# Fitting a minibinder to a DUF2846 protein

The binder covers a surface of three parts: loops rich in glycine, alanine and isoleucine, a neighboring strand, and a helix lined with arginines and lysines. This surface belongs to a DUF2846 domain-containing protein from Cytophagales.

Target sequence: MKNIILLSLFTALVSLNAFGQEFPQPSKGKSLVYFARVSGAGAIINFKYFDGEKYLGKMNGVHYFAYECDPGEHVFWVAAENRDYVTADLQPDATYILEVRPVPGVIKAAVQLNPVSPDNTRIVKRVKKIMAKKEPKALKGQEEDMSFFIKNGMERYEAVKGKAKVAVVDPSWTF

Starting binder, 74 residues in two helices: DEEEKEEIKEIIKILKEKKAIADIIFEILDKLLDENKKNKEKYDKVIELIKKVAKVDFELSDLEEELEDILDEL

Here is the predicted structure of the unmutated complex.
Amino acid sequence: MKNIILLSLFTALVSLNAFGQEFPQPSKGKSLVYFARVSGAGAIINFKYFDGEKYLGKMNGVHYFAYECDPGEHVFWVAAENRDYVTADLQPDATYILEVRPVPGVIKAAVQLNPVSPDNTRIVKRVKKIMAKKEPKALKGQEEDMSFFIKNGMERYEAVKGKAKVAVVDPSWTF
Amino acid sequence: DEEEKEEIKEIIKILKEKKAIADIIFEILDKLLDENKKNKEKYDKVIELIKKVAKVDFELSDLEEELEDILDEL
């Protein structure tokens, strides 16, 4: 009887946490990564999105998309005038947020790719506002041949990996 | 204060309109850049104008984010 009451209370607590979450979750055994541009700087400028050697497409404006992928090791990167890389060891059945922040470039815009902590309430709130107003973006440009761009991008990653400027996704920063 | 919220919302609306103008200017300057790619003097001048518009665009976006933060706190 005592164990049944504790299990019921634990189940209710887990259910309340899941009920209070407003972020979609991946298919069972997968990971879900949200890429979100919450800043309107350079809104007309498309950035290009990649997972290792996979080209995901391009997106401009204040917008977002969701990327379902295998758990485990990833190198996510985004290209503007520069390239910015994030490494991850994603948990299964977990949702993550990456902020895509336009920053001043040499001519127009560069990009920062920032993992988002659940404790970063300012950015989380901005992402939720976008998600309440807009459907996930259907990315453009997947038909483009990016093979040389990917080769150069991943060669650059190999030159900079392990350095402090390559952010690492905390696997516990789930939503 | 509800009156302060509406004033901040109006300022944000104005900032968004100015940023939309910057986007149009970017498109015009991109065309000018392409049309003058074989004229170094004009090409470089267009690049400098693009840099100025980009600086303004980022400053307006930073201000908009600050005002949105204030609005959220009210």
């Amino acid at each position: 009887m005592k164990n049944i009451i504790l299990l019921s209370l634990f189940t209710a607590l887990v259910s309340l946490n899941a009920f209070g979450q407003e972020f979609p979750q991946p298919s069972k055994g997968k990971s879900l990564v949200y890429f979100a541009r919450v800043s309107g700087a350079g809104a007309i400028i498309n950035f290009k999105y990649f997972d290792g050697e996979k080209y995901l497409g391009k997106m401009n404006g204040v917008h977002y998309f969701a990327y379902e992928c295998d758990p485990g090791e990833h190198v996510f990167w985004v290209a503007a005038e520069n390239r910015d890389y994030v490494t991850a060891d994603l948990q299964p059945d977990a949702t993550y947020i990456l902020e895509v922040r336009p920053v001043p470039g040499v001519i127009k815009a560069a990009v920062q790719l920032n993992p988002v902590s659940p404790d970063n309430t300012r950015i989380v709130k901005r992402v939720k506002k976008i998600m309440a107003k807009k459907e996930p973006k259907a990315l453009k440009g997947q038909e483009e041949d990016m093979s040389f761009f990917i080769k150069n991008g991943m060669e650059r990653y190999e030159a900079v990996k392990g350095k402090a400027k390559v952010a690492v996704v905390d696997p516990s920063w789930t939503f | 204060d509800e009156e302060e919220k509406e004033e901040i919302k109006e300022i944000i609306k104005i900032l968004k309109e100015k940023k939309a103008i910057a986007d149009i200017i970017f498109e015009i300057l991109d065309k000018l850049l392409d049309e003058n790619k074989k004229n170094k003097e004009k090409y470089d001048k267009v690049i400098e104008l693009i840099k100025k518009v980009a600086k303004v665009d980022f400053e307006l976006s930073d201000l908009e984010e600050e005002l949105e933060d204030i609005l959220d706190e009210l």

Every structure and effect on binding described here comes from calculation, not experiment. Each variant makes swaps in the running best, initially the starting binder.

## Variant 1

Problem: Binder Phe26 touches target Ile44 and Lys108, Lys51 touches target Ile107, and Glu65 bonds with target Ser39, Arg101 and Arg126. What follows from p.Phe26Tyr, p.Lys51Glu and p.Glu65Asp?

Solution: Predicted affinity decreases, so the starting binder stays. The variant cannot be placed reliably, leaving no contacts to explain why.

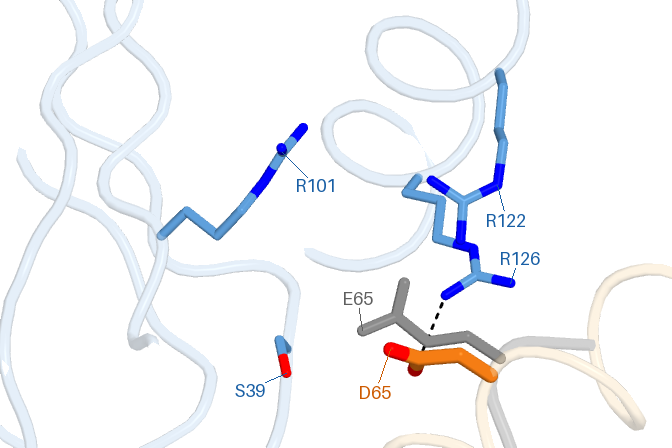
The swap p.Glu65Asp (old side chain gray, new orange) with target Ser39, Arg101 and Arg126 (blue). Only one of the repeated predictions is pictured each time, with dashes for its possible hydrogen bonds; some don't hold up in repeat predictions, and the text doesn't count them.

## Variant 2

Problem: Binder Ala54 rests against target Lys108, while Ile28, Lys45 and Asp62 make no lasting contact. How do p.Ile28Leu, p.Lys45Met, p.Ala54Val and p.Asp62Tyr fare?

Solution: The calculation favors them, giving a new running best. Val54 keeps the contact, and Tyr62 hydrogen-bonds to the backbone of target Pro102. Tyrosine's longer reach may help, though no swap is tested alone.

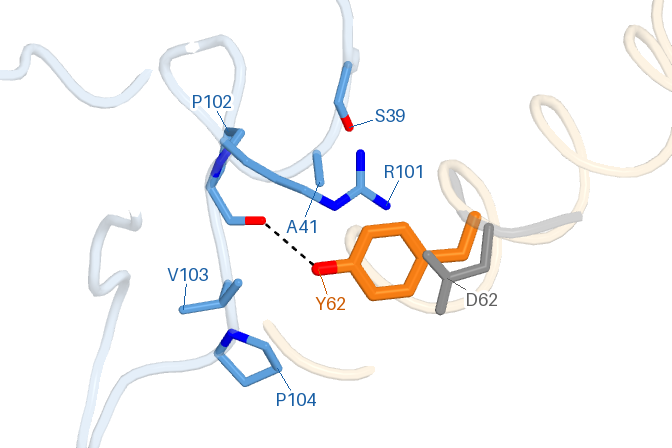
The swap p.Asp62Tyr with target Ala41, Pro102 and Pro104.

## Variant 3

Problem: Binder Ile50 grazes target Ile107, which Lys51 also touches. Glu65 pairs with target Arg101, and Asp72 with target Lys125 and Lys129. What about p.Ile50Phe, p.Lys51Tyr, p.Glu65Gln and p.Asp72Tyr?

Solution: The set is predicted to be very harmful and is dropped. No dependable pose emerges, but removing acids that face positive charges is a plausible cost.

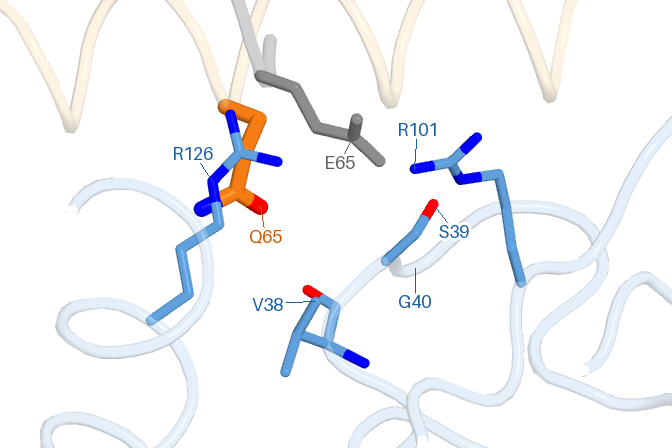
The swap p.Glu65Gln with target Ser39, Arg101 and Arg126.

## Variant 4

Problem: Binder Asp23 lies against target Ile44, and Tyr62 bonds to target Pro102. What do p.Asp23Ser and p.Tyr62Met do?

Solution: The pair is disfavored by the calculation and discarded. Neither new residue holds a contact, probably because serine is short and methionine lacks tyrosine's hydroxyl.

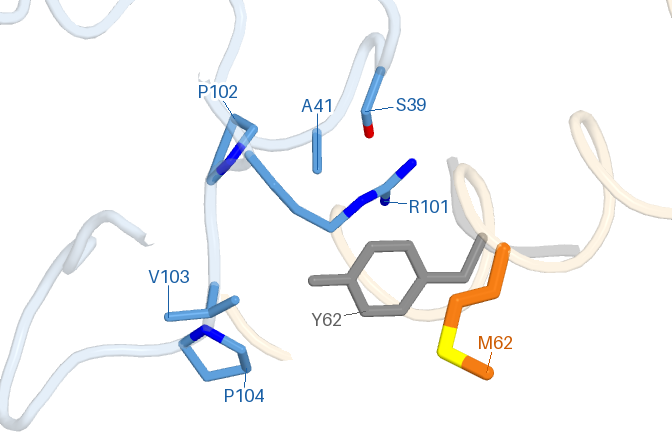
The swap p.Tyr62Met with target Ala41, Pro102 and Pro104.

## Variant 5

Problem: Binder Phe26 sits against target Ile44, Ile45 and Lys108, while Tyr62 reaches target Pro102. How do p.Phe26Tyr and p.Tyr62Ile compare?

Solution: Predicted affinity decreases, and variant 2 stands. Tyr26 adds a hydrogen bond to target Lys108, but Ile62 disengages and binder Glu65 loses its salt bridge. Those losses may outweigh the gain.

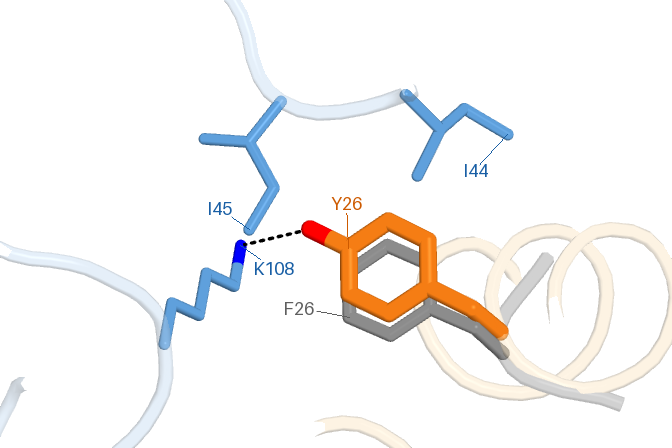
The swap p.Phe26Tyr with target Ile44, Ile45 and Lys108.

## Variant 6

Problem: Binder Lys19 and Ser61 hydrogen-bond to the target backbone at Gly40 and Ala41, respectively. What happens with p.Lys19Tyr and p.Ser61Gly?

Solution: Predicted affinity increases, making this the running best. Tyr19 leans on target Gly40, while Gly61 only skims the loop. Binder Asp57 gains a hydrogen bond to target Ala43, and Asp23 to target Asn60, although Tyr62 loses its bond. Glycine may leave room for the loop to settle differently.

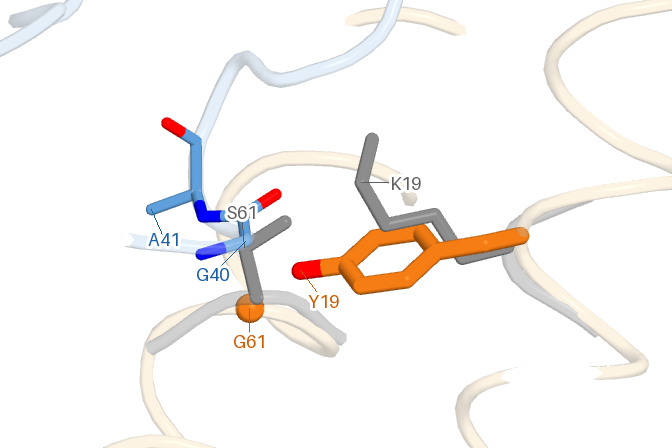
The swaps p.Lys19Tyr and p.Ser61Gly with target Gly40 and Ala41, the old binder overlaid on the new pose.

## Variant 7

Problem: Binder Phe26 contacts target Ile44, Ile45 and Lys108, and Glu64 brushes target Gly40. Glu65 and Glu68 pair with target Arg101 and Lys129, respectively. What comes of p.Phe26Tyr, p.Glu64Val, p.Glu65Gln and p.Glu68Asp?

Solution: The calculation strongly disfavors them, so variant 6 stays. Tyr26 and Gln65 form hydrogen bonds, but both salt bridges vanish, and Val64 and Asp68 hold no contact. Neutralizing one acid and shortening another probably costs charge pairing.

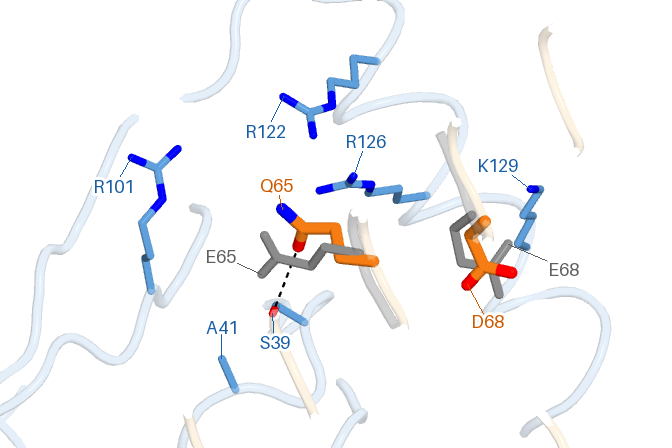
The swaps p.Glu65Gln and p.Glu68Asp with target Arg101, Arg126 and Lys129.

## Variant 8

Problem: Binder Tyr19 touches target Gly40, and Val53 grazes target Ile44. Phe58 nestles among target Ala41, Gly42, Pro102, Val103, Pro104 and Ala109. How do p.Tyr19Phe, p.Val53Met and p.Phe58Thr fare?

Solution: Predicted affinity decreases sharply, and the swaps are dropped. The pose is too uncertain to read, but threonine seems too small to replace a ring in that nonpolar pocket.

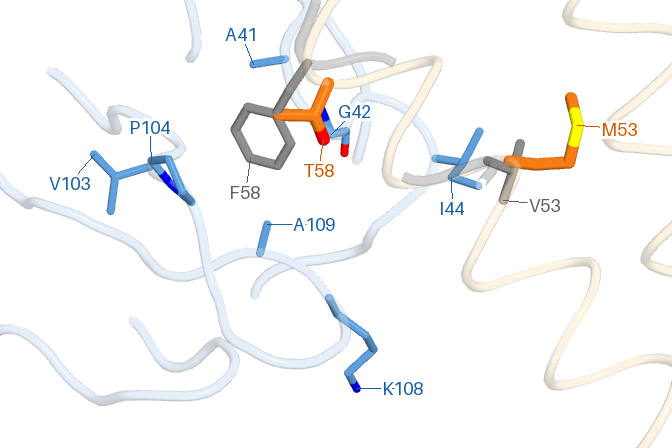
The swaps p.Phe58Thr and p.Val53Met with target Ala41, Ile44, Val103 and Pro104.

## Variant 9

Problem: Binder Ala22 just reaches target Ile44, and Phe26 covers target Ile44, Ile45 and Lys108. Asp57 bonds to the target backbone from Gly42 to Ile44. What follows from p.Ala22Leu, p.Phe26Leu and p.Asp57Asn?

Solution: Together they are predicted to be very helpful, and this becomes the running best. Both leucines press against target Ile44, and Asn57 adds a backbone bond to target Gly40. Unlike aspartate, asparagine's side chain donates as well as accepts hydrogen bonds, which may suit this loop. The credit cannot be divided among the swaps.

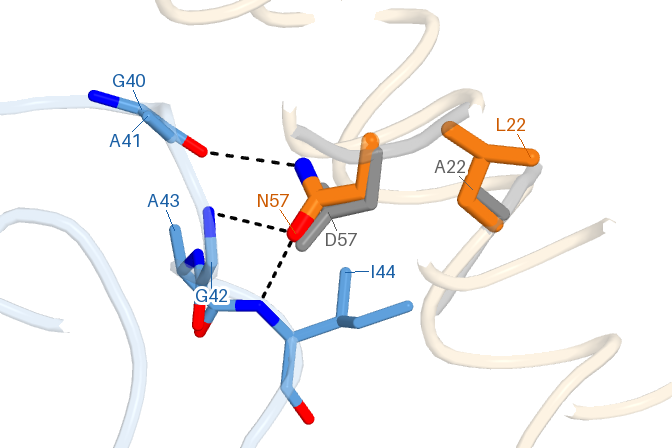
The swaps p.Asp57Asn and p.Ala22Leu with target Gly40 through Ile44.

## Variant 10

Problem: Binder Leu26 touches target Ile44, Asn57 and Glu64 bond to that loop's backbone, and Leu71 skims target Lys129. What about p.Leu26Val, p.Asn57Glu, p.Glu64Phe and p.Leu71Phe?

Solution: This variant is strongly disfavored by the calculation and set aside. Glu57 hardly meets the loop, and the other new residues make no lasting contact. Losing the backbone bonds and the leucines' packing on target Ile44 likely contributes.

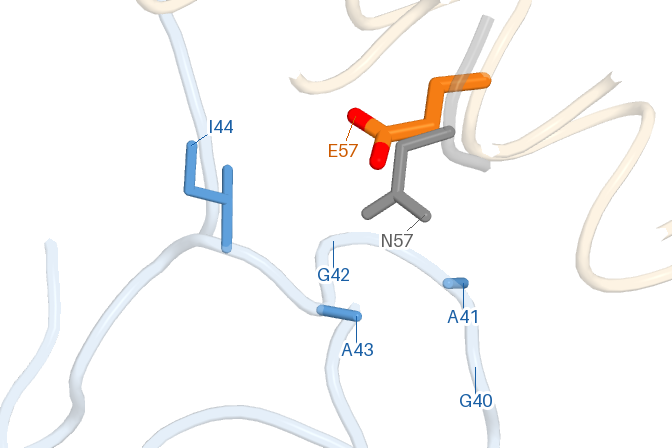
The swap p.Asn57Glu with target Gly40 through Ile44.

## Variant 11

Problem: Binder Asp30 forms a salt bridge with target Lys108, while Lys31 and Leu33 have no stable target partner. What do p.Asp30Glu, p.Lys31Glu and p.Leu33Ala do?

Solution: They are predicted to be harmless but bring no clear gain, so variant 9 stays. Glu30 keeps the bridge, suggesting either acid serves, and the others remain unengaged.

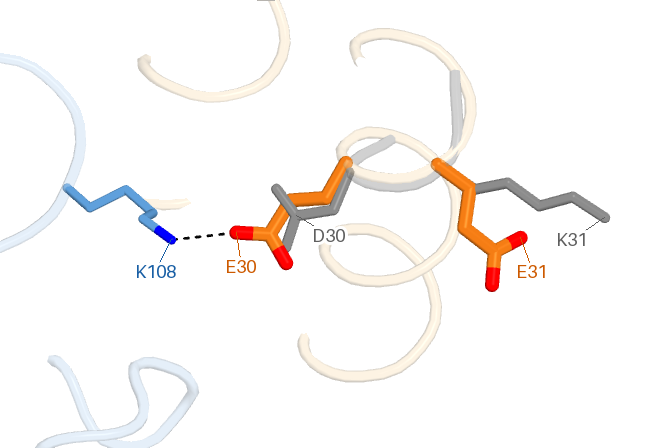
The swaps p.Asp30Glu and p.Lys31Glu with target Lys108.

## Variant 12

Problem: Binder Leu22 touches target Ile44, Lys51 touches target Ile107, and Asn57 bonds along the target's Gly40 loop. Asp72 pairs with target Lys125, Arg126 and Lys129. How do p.Leu22Phe, p.Lys51Leu, p.Asn57Gln and p.Asp72Glu compare?

Solution: Predicted affinity decreases steeply, and none is kept. Phe22 still meets target Ile44, but Gln57 loses the bond to that residue's backbone, Leu51 makes only glancing contact, and Glu72 loses the salt bridges. Side-chain length may matter even when chemistry is conserved.

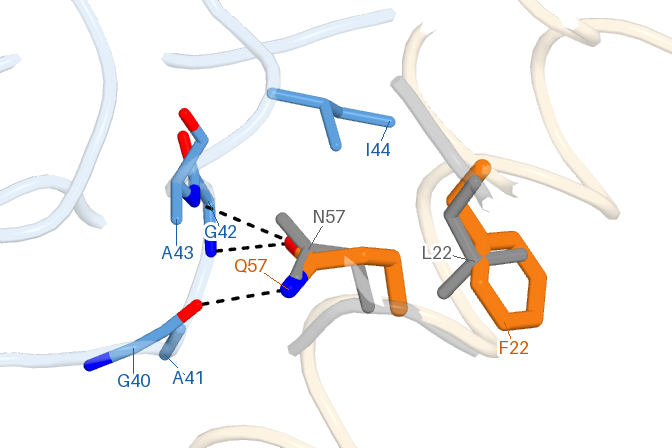
The swaps p.Asn57Gln and p.Leu22Phe with target Gly40 through Ile44.

## Variant 13

Problem: Binder Glu7 and Glu27 have no lasting contacts, Asp30 pairs with target Lys108, and Glu68 engages target Arg126 and Lys129. What happens with p.Glu7Ile, p.Glu27Asp, p.Asp30Glu and p.Glu68Leu?

Solution: Predicted affinity is about unchanged, and the running best stays. Ile7 and Asp27 remain unengaged, and Glu30 keeps its bridge. Leu68 loses the charge pair but retains packing and a backbone-mediated bond with target Arg126. Since Asp68 kept neither in variant 7, packing may matter more than charge here.

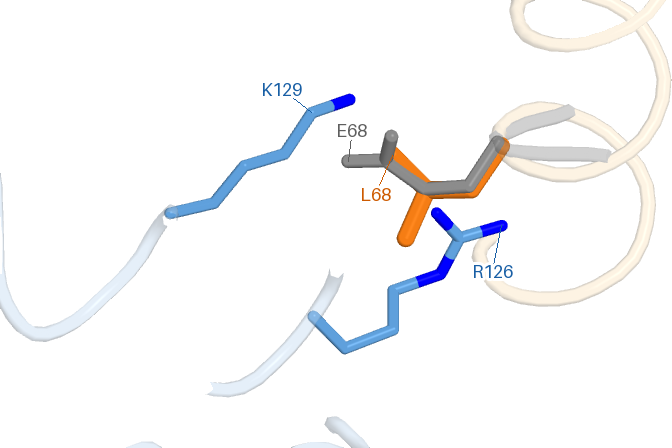
The swap p.Glu68Leu with target Arg126 and Lys129.

## Variant 14

Problem: Binder Leu26 touches target Ile44, Glu64 bonds to target Gly40, Glu65 pairs with target Arg101, and Asp72 pairs with the target's basic helix. What comes of p.Leu26Phe, p.Glu64Leu, p.Glu65Lys and p.Asp72Pro?

Solution: They are predicted to be very harmful and are discarded. Phe26 regains its broader contacts, but binder Leu22 leaves target Ile44. Leu64 and Pro72 lose the acids' bonds, and Lys65 sits near target Arg122, where repulsion is likely.

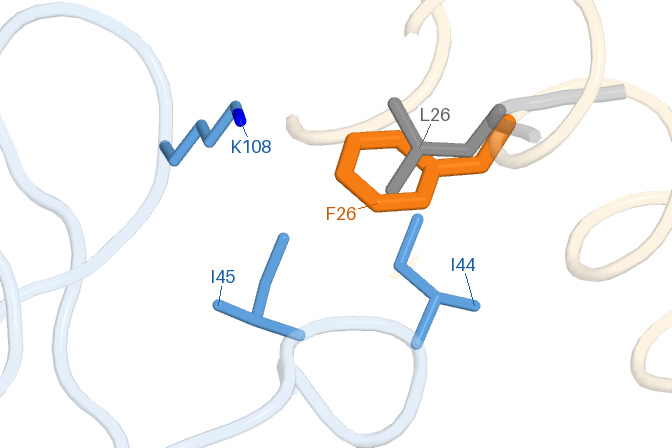
The swap p.Leu26Phe with target Ile44, Ile45 and Lys108.

## Variant 15

Problem: Binder Tyr19 and Glu64 contact target Gly40, Val54 touches target Lys108, and Asp69 pairs with target Arg122 and Arg126. How do p.Tyr19Leu, p.Val54Ala, p.Glu64Gln and p.Asp69His fare?

Solution: The calculation heavily disfavors the set, which is dropped. Ala54 keeps its contact, but His69 merely rests on target Arg122. Leu19 disengages, and binder Gln64 and Asn57 no longer bond to target Gly40. Losses at both loop and helix probably add up.

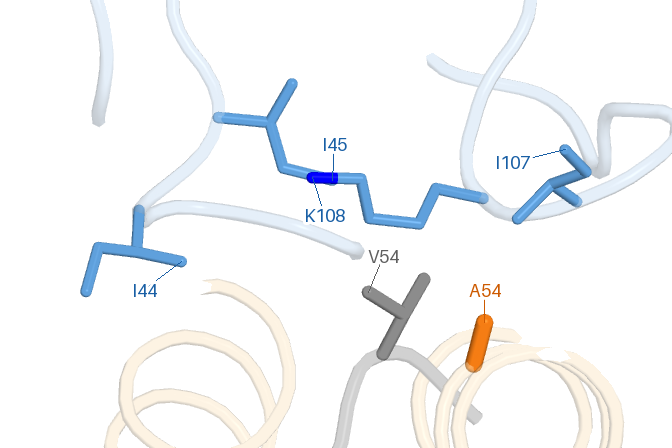
The swap p.Val54Ala with target Ile44, Ile107 and Lys108.

## What this target wants

The overall best is variant 9, which inherits the swaps of variants 2 and 6 and has far higher predicted affinity than the start.

Final sequence: DEEEKEEIKEIIKILKEKYAILDIILELLDKLLDENKKNKEKYDMVIELIKKVVKVNFELGYLEEELEDILDEL

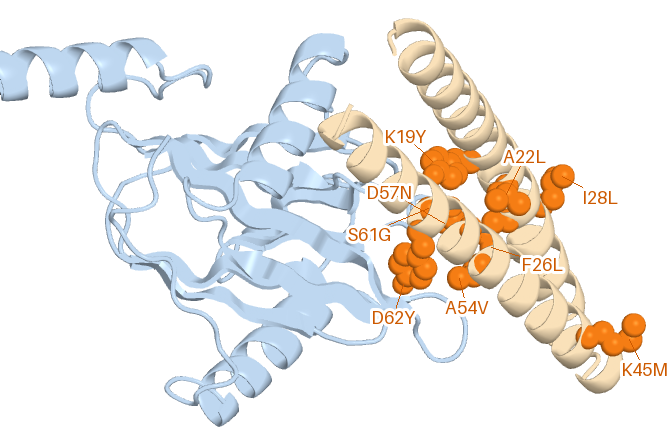
The final complex, target pale blue and binder pale orange, with side chains changed from the start as orange spheres.

Swaps always came in groups, so single-position preferences are inferences. At the target's Gly40 to Ile44 loop, the predictions favor a short amide, binder Asn57, to bond with the backbone, supported by Tyr19, Gly61 and Glu64. They also favor nonpolar packing: binder Leu22 and Leu26 on target Ile44, and Phe58 between loop and strand. Designs with binder Tyr62 fare better than those with methionine or isoleucine there, although its hydrogen bond appears dispensable.

Opposite the target's arginines and lysines, the predictions favor binder Glu65, Asp69 and Asp72. Binder position 30 accepts either acid, and 68 tolerates leucine. The changes to avoid, by these calculations, are lengthening residue 57, shrinking Phe58, and removing or reversing the negative charge at 65, 69 or 72.